Mutations in a nanobody modelled against a YdhG-like protein

Target, a YdhG-like domain-containing protein from Thermosyntropha (possibly a single domain of it): MDLSRLLAQKHLYSEERLVEECHTLISRLYPGLAVRWAKIYGKRWAFIKGNQEGLSLHAEKYQLSPHIGIILDNPEAISPEDKKELLAALKECFNHGTG

Starting nanobody: EVQLQASGGGLVQAGGSLRLSCAASGRTDSIYAMAWFRQAPGKEREFVTAIKWLSNRTSYTDSVKGRFTISRDNAKNTVYLEMNSLKPEDTAVYYCATQLGANRGLLSREENYDYWGQGTQVTVSS

Backbone model:
């Protein structure tokens, strides 16, 4: 399943399952990109998936939905254009039906 | 592994049009870009056009701008090449290719593509 197909079927998945599927797809599309995922509780981010190994000099945090955030630990490993495209697709993926 | 099936080639008079298709099957979950290349007899294979899978951003070699259009079906792993105002110099075998995973190189470089179709012949007569 690719990211475009996952976007078409997102209504069939829980947020937790979407995180799993998206993480796998990102690791295939951008194998050098270090990605973590978190649940958002107000202003707290509780990590739920991804590897915390290594130092993160310029980690970037992005809120994808009221409850899910993504952390790019090495944002230099993805071009600015690809990053914008990926984040837009991910925000759409976690935005159930209301947009 | 990915399999690419190109189709739609044929014989056409100068000024005519053709539409090529390329369907991807197999492990397509990491397609980053798909492209068309062409090879005329006695010449090196050259870049024609590419489309990035997630954004639908396109690029074209100068000699085809305004005449050729690449597009994709959002529901399928298929790209199309609409070729208009065809010239005899467009005569070539047209190959589709796919890049799996992000590549930091140019989309116009054939070495950046992982899988290739068998090609489809386009012949433009005067």
């Amino acid at each position: 399943m690719d990211l475009s197909r996952l976007l078409a079927q997102k209504h069939l998945y829980s947020e937790e399952r979407l995180v799993e599927e998206c993480h796998t797809l990102i690791s295939r599309l951008y194998p050098g990109l270090a990605v973590r995922w978190a649940k958002i509780y107000g202003k707290r981010w509780a990590f739920i998936k991804g590897n915390q190994e290594g130092l993160s000099l310029h980690a970037e945090k992005y809120q994808l939905s009221p409850h899910i955030g993504i952390i790019l630990d090495n944002p230099e490993a993805i071009s600015p254009e690809d990053k914008k495209e990926l984040l837009a697709a991910l925000k759409e993926c976690f935005n159930h039906g209301t947009g | 592994e990915v399999q690419l099936q190109a189709s739609g080639g044929g014989l056409v008079q100068a000024g005519g049009s053709l539409r090529l298709s390329c369907a991807a099957s197999g492990r397509t979950d990491s397609i980053y870009a798909m492209a068309w290349f062409r090879q005329a007899p006695g010449k090196e294979r050259e870049f024609v056009t590419a489309i990035k899978w997630l954004s639908n951003r396109t690029s074209y070699t100068d000699s085809v701008k305004g005449r050729f259009t690449i597009s994709r079906d959002n529901a399928k792993n298929t790209v199309y090449l609409e070729m208009n105002s065809l010239k005899p110099e467009d005569t070539a075998v047209y190959y589709c290719a796919t890049q799996l995973g992000a590549n930091r190189g140019l989309l116009s470089r054939e070495e950046n593509y992982d899988y290739w179709g068998q090609g489809t012949q386009v012949t433009v007569s005067s």

The site combined an acidic helical face (target Asp82 and Glu85), a hydrophobic patch (Leu3 and Ala89) and the stretch from Arg28 to Tyr30. All structures and binding outcomes here came from prediction, and none from experiment. Residues are numbered sequentially rather than by an antibody scheme. Every mutation was in the nanobody and was made on the incumbent, the best design so far.

The first design combined L106K and N112Y in CDR3, where neither Leu106 nor Asn112 held a steady target contact. It ranked level with the incumbent, which stayed. The new side chains also lacked stable contacts, although nanobody Tyr32 gained packing against target Tyr30.

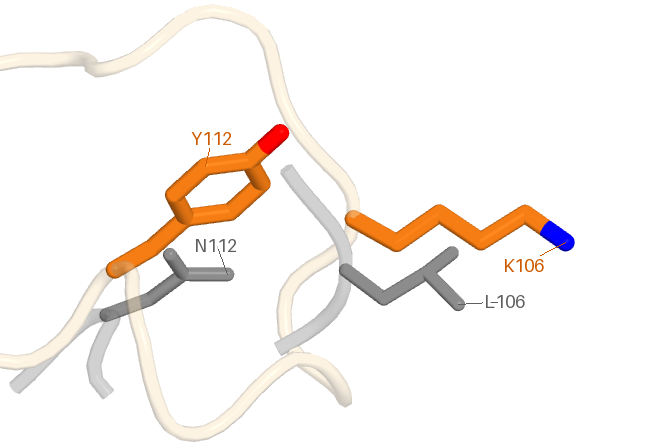
L106K and N112Y, with old side chains gray and new ones orange; target residues, blue in close-ups, are too distant to appear. Throughout, dashed lines are the polar contacts of just the one model drawn; only those that persist from model to model count as bonds in the text.

D29H and Y32R altered CDR1. Asp29 had packed against target Met1 and Arg28, forming a salt bridge with the latter, while Tyr32 had packed against and hydrogen-bonded to target Asp82. The pair was predicted to diminish binding greatly. No reliable pose emerged, perhaps because two polar anchors were disturbed at once.

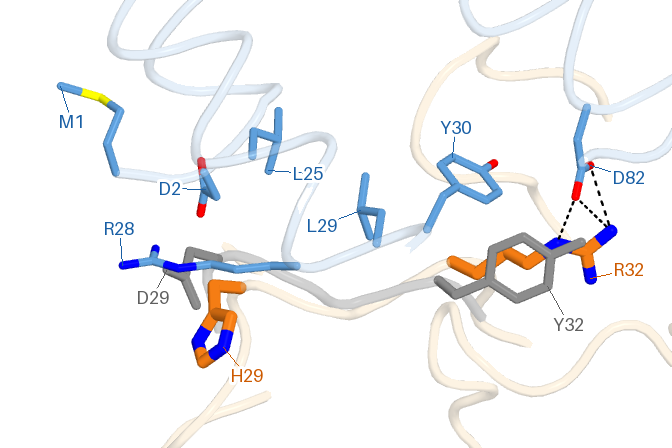
D29H and Y32R near target Met1, Arg28, Tyr30 and Asp82.

Y32R was then tested alone, replacing the same partner of target Asp82. It scored below the incumbent and could not be placed with confidence. Arginine complements aspartate in charge, so the loss suggested that tyrosine's ring and hydroxyl geometry mattered more.

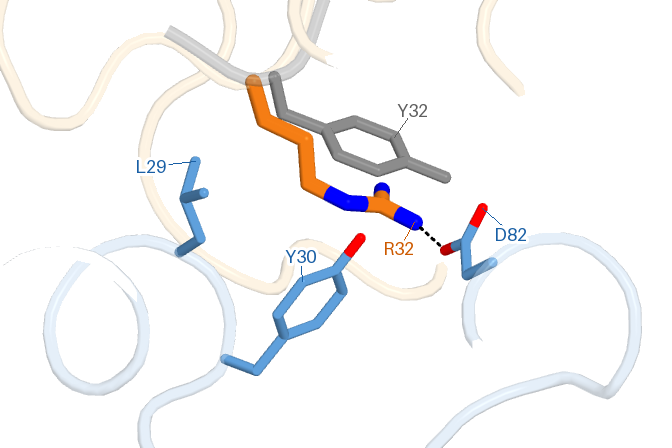
Y32R beside target Leu29, Tyr30 and Asp82.

K52W in CDR2 was paired with R104K in CDR3. Lys52 had formed salt bridges with target Asp82 and Glu85, and Arg104 had rested on target Ala77, hydrogen-bonding to its backbone. The design ranked far worse, and its docking was uncertain. Bulky, neutral tryptophan cannot balance two carboxylates, a plausible cause, though R104K may have contributed.

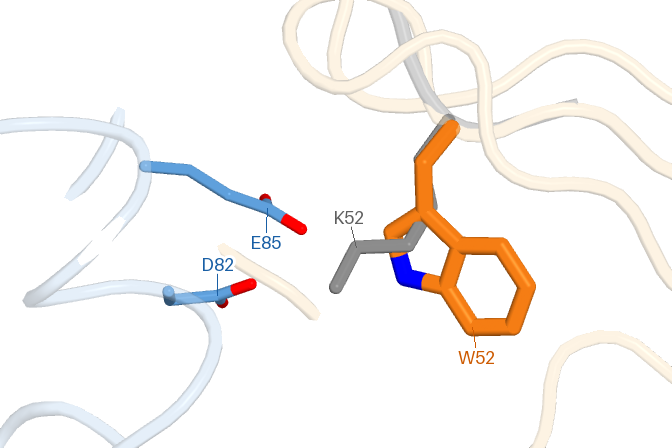
K52W, overlaid on the earlier pose, with target Asp82 and Glu85.

S55D changed a CDR2 serine that lay against target Glu85 and hydrogen-bonded to it. Predicted binding diminished sharply, and the pose became unreliable. Exchanging a hydrogen-bond donor for a negative charge probably set up repulsion with the glutamate.

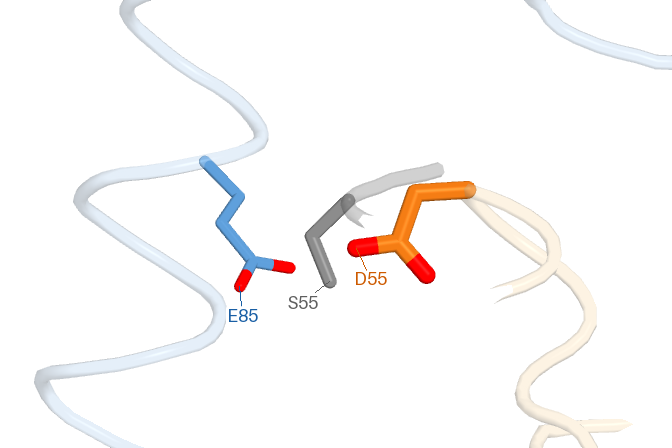
S55D next to target Glu85.

D29W and G101F replaced the salt-bridge partner of target Arg28 and a CDR3 glycine that only grazed target Arg28 and Leu29. This design scored far below the incumbent, with no dependable binding mode. The missing charge, crowding by the aromatic rings, or both could have been responsible.

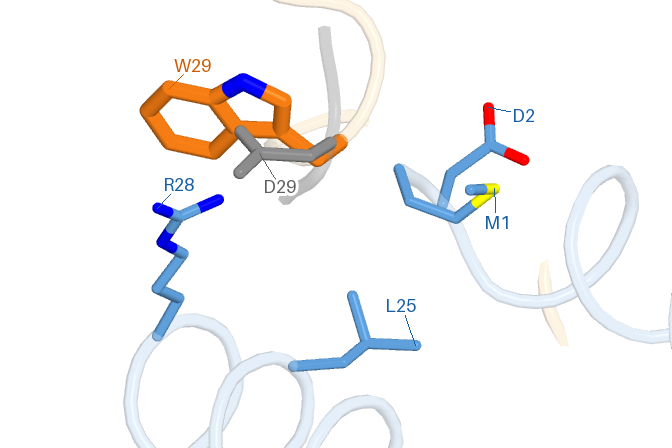
D29W near target Met1, Asp2, Leu25 and Arg28.

G101A and A102S changed that glycine and its neighbor. Ala102 had made a backbone-to-backbone hydrogen bond with target Leu29 and packed against target Tyr30. The combination ranked worse and left the pose unresolved. A hydroxyl might have suited the contact with Tyr30 poorly, but this design could not separate the two mutations.

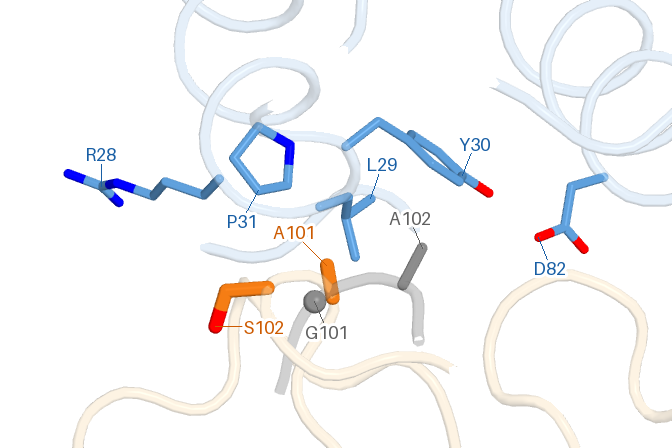
G101A and A102S, overlaid on the earlier pose, along target Arg28 to Pro31 and Asp82.

Y32I and A102V put branched aliphatic side chains in place of the residues touching target Asp82 and Tyr30, respectively. Together they were predicted to diminish binding. No trustworthy complex resulted: isoleucine lacks tyrosine's hydroxyl, and valine may have crowded the close backbone contact.

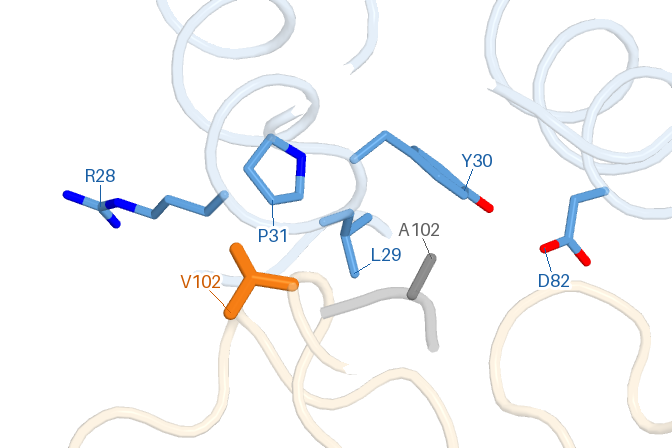
A102V, overlaid on the earlier pose, near target Leu29, Tyr30 and Asp82.

S55T and R104K were conservative exchanges at the residues hydrogen-bonded to target Glu85 and Ala77. The design scored below the incumbent, without a settled pose. Threonine's extra methyl or lysine's more limited hydrogen bonding might have explained this, but neither was tested alone.

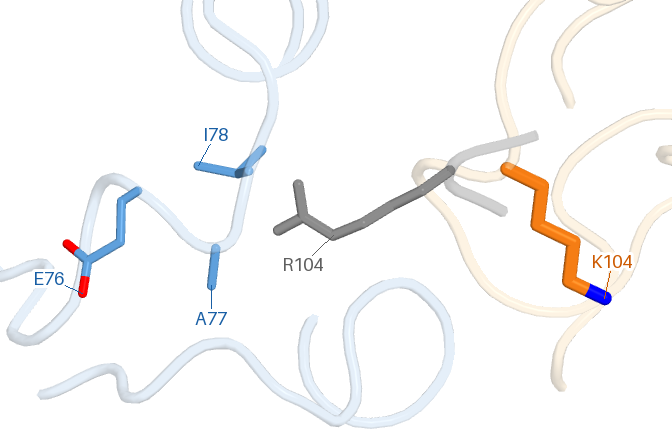
R104K beside target Glu76, Ala77 and Ile78.

I31V in CDR1 accompanied G101A. Ile31 had only brushed target Leu29, as Gly101 had brushed target Arg28 and Leu29. The pair was predicted to boost binding greatly, and this design became the incumbent. Val31 remained marginal, whereas Ala101 packed against target Pro31. Nanobody Ser30, Tyr32 and Arg104 gained contacts with target Leu29, Tyr30 and the Ile78 backbone, respectively, while Asp29 lost target Met1. The added methyl may have filled a small gap and stiffened CDR3, although the credit could not be divided between the mutations.

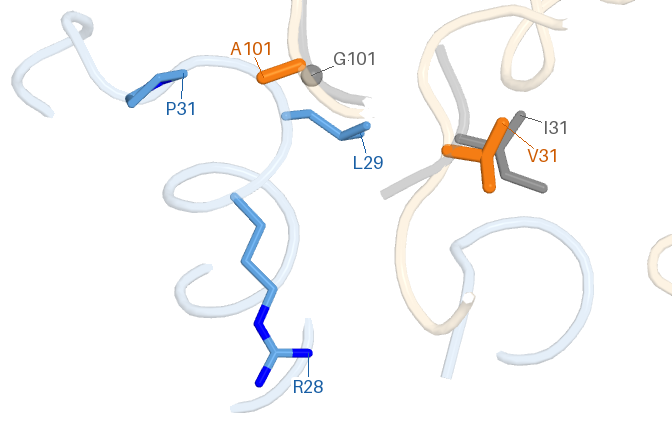
I31V and G101A with target Arg28, Leu29 and Pro31.

On this background, L54S replaced the CDR2 leucine nestled against target Leu3, Leu86 and Ala89. It ranked far worse, and the nanobody was no longer confidently placed. Small, polar serine presumably left the hydrophobic patch uncovered.

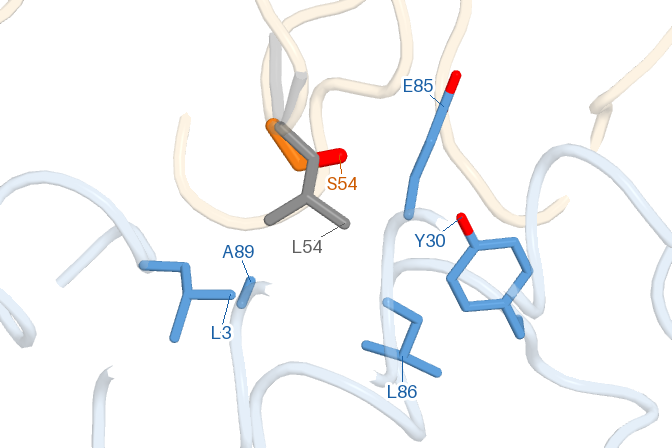
L54S, overlaid on the earlier pose, facing target Leu3, Leu86 and Ala89.

Y32I alone removed a tyrosine that now packed against target Tyr30 and Asp82 and still hydrogen-bonded to Asp82. The score fell far below the incumbent's, with no credible pose. Taken with Y32R, this suggested that neither hydrophobicity nor positive charge could substitute for an aromatic ring bearing a hydroxyl.

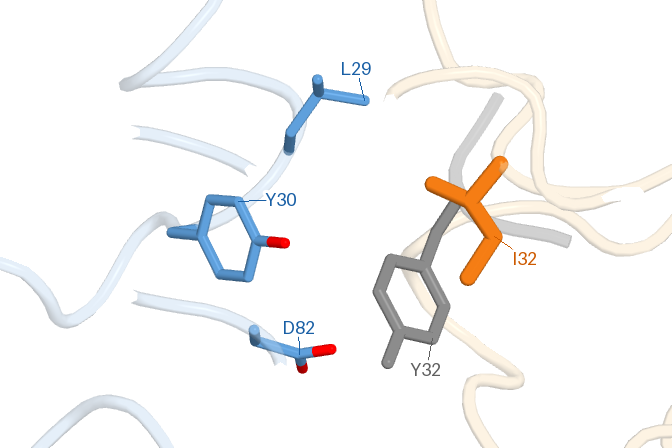
Y32I near target Leu29, Tyr30 and Asp82.

N112Y was revisited without L106K, Asn112 still having no lasting target contact. It ranked better and was carried forward. Tyr112 made no steady contact either, and nanobody Arg104 lost its hydrogen bonds to the backbone of target Glu76 and Ile78 and its packing on target Ser79. The contacts did not explain the gain. An effect on CDR3 shape was possible, but if so it depended on context, since the first design had shown no improvement.

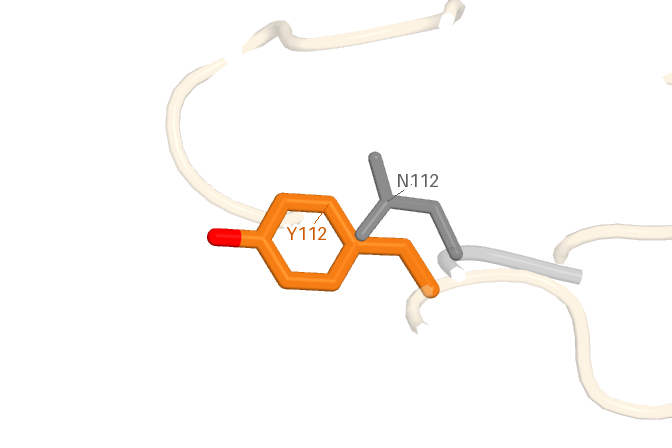
N112Y, with no target residue near enough to be drawn.

A102P targeted the alanine that still hydrogen-bonded to the backbone of target Leu29 and lay against target Tyr30. It was predicted to diminish binding severely, and the pose was indeterminate. Proline has no amide hydrogen and constrains the main chain, either of which could have broken the backbone pairing.

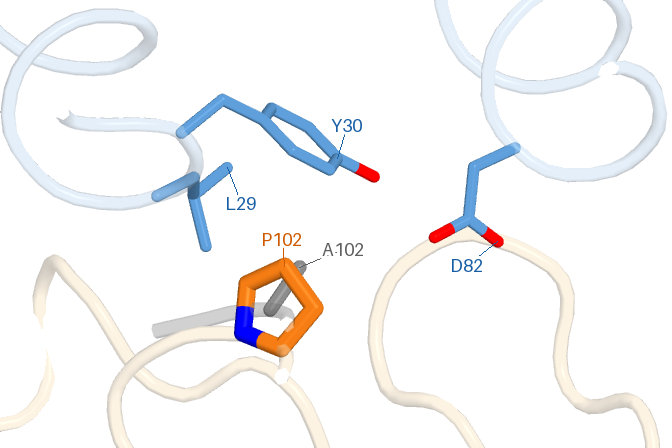
A102P beside target Leu29, Tyr30 and Asp82.

A102S, by itself, added a hydroxyl at the same contact with target Leu29 and Tyr30. It scored far below the incumbent and gave no reliable complex. Even a small polar group seemed unwelcome here, which could also have accounted for the earlier loss with G101A and A102S.

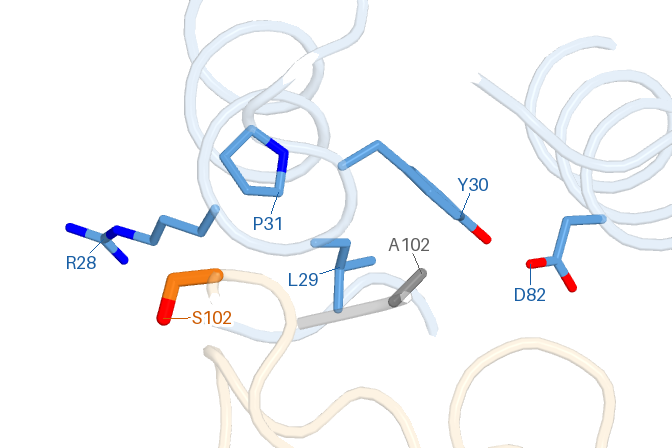
A102S, overlaid on the earlier pose, with target Arg28 to Pro31 and Asp82.

A102L offered target Tyr30 a larger hydrophobic partner than alanine's methyl. The design ranked far worse, and its placement was doubtful. Together with the other substitutions at this position, it pointed to a tight space with room for little more than a methyl group.

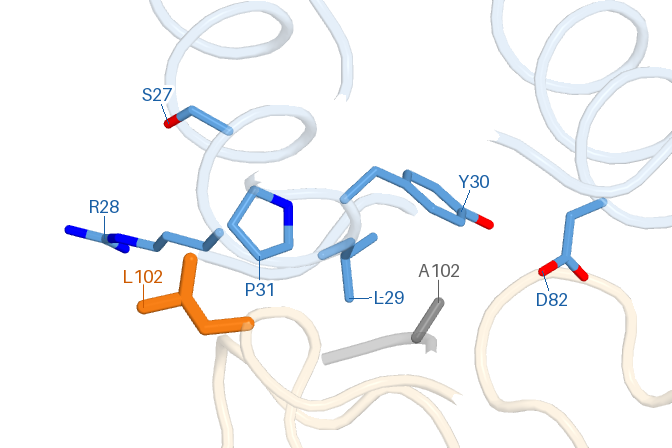
A102L, overlaid on the earlier pose, with target Ser27 to Pro31 and Asp82.

A102S was also combined with Y112N, changing the alanine against target Leu29 and Tyr30 and reverting a tyrosine that had no steady contact. Predicted binding diminished greatly, again without a dependable pose. Because A102S alone had caused a large loss, the serine was probably sufficient to explain this one.

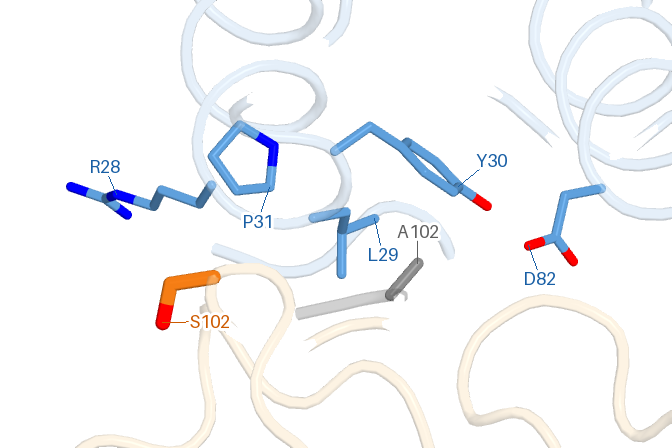
A102S, overlaid on the earlier pose, near target Leu29, Tyr30 and Asp82.

The best design overall carried I31V, G101A and N112Y. It ranked far better than the start, and its predicted interface was of moderate confidence.

Final nanobody: EVQLQASGGGLVQAGGSLRLSCAASGRTDSVYAMAWFRQAPGKEREFVTAIKWLSNRTSYTDSVKGRFTISRDNAKNTVYLEMNSLKPEDTAVYYCATQLAANRGLLSREEYYDYWGQGTQVTVSS

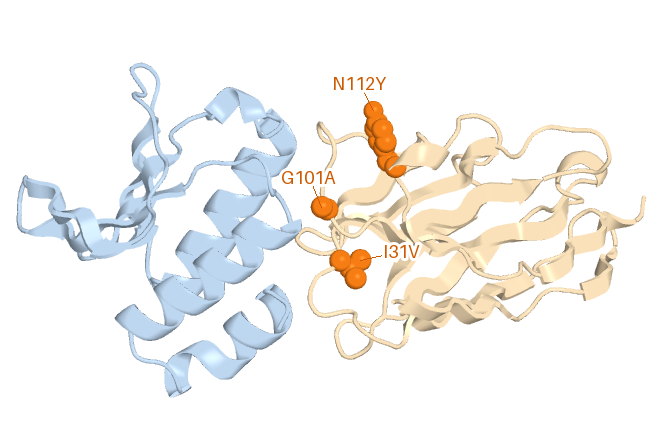
The final complex, with the target pale blue, the nanobody pale orange and side chains that differ from the start shown as orange spheres.

Overall, the predictions favored a binder that met the target's acidic face with positive charges and hydrogen-bond donors. Nanobody Lys52 bridged target Glu81, Asp82 and Glu85, Arg57 paired with Glu81, Ser55 bonded to Glu85, and Tyr32 bonded to Asp82 while packing against Tyr30. The hydrophobic patch of target Leu3, Leu86 and Ala89 called for a sizeable nonpolar side chain, supplied by Leu54. Along target Arg28 to Pro31, the favored arrangement was Asp29 opposite the arginine, Ser30 alongside it, and small alanines at 101 and 102, the latter pairing with the target backbone. Val31 and Tyr112 were retained without a clear contact role.

The predictions argued against negative charge at 55, a small polar residue at 54, and each replacement tried for Tyr32 or Ala102. Bulky aromatics at 29, 52 and 101 also appeared unfavorable, although these were tested only in paired mutations.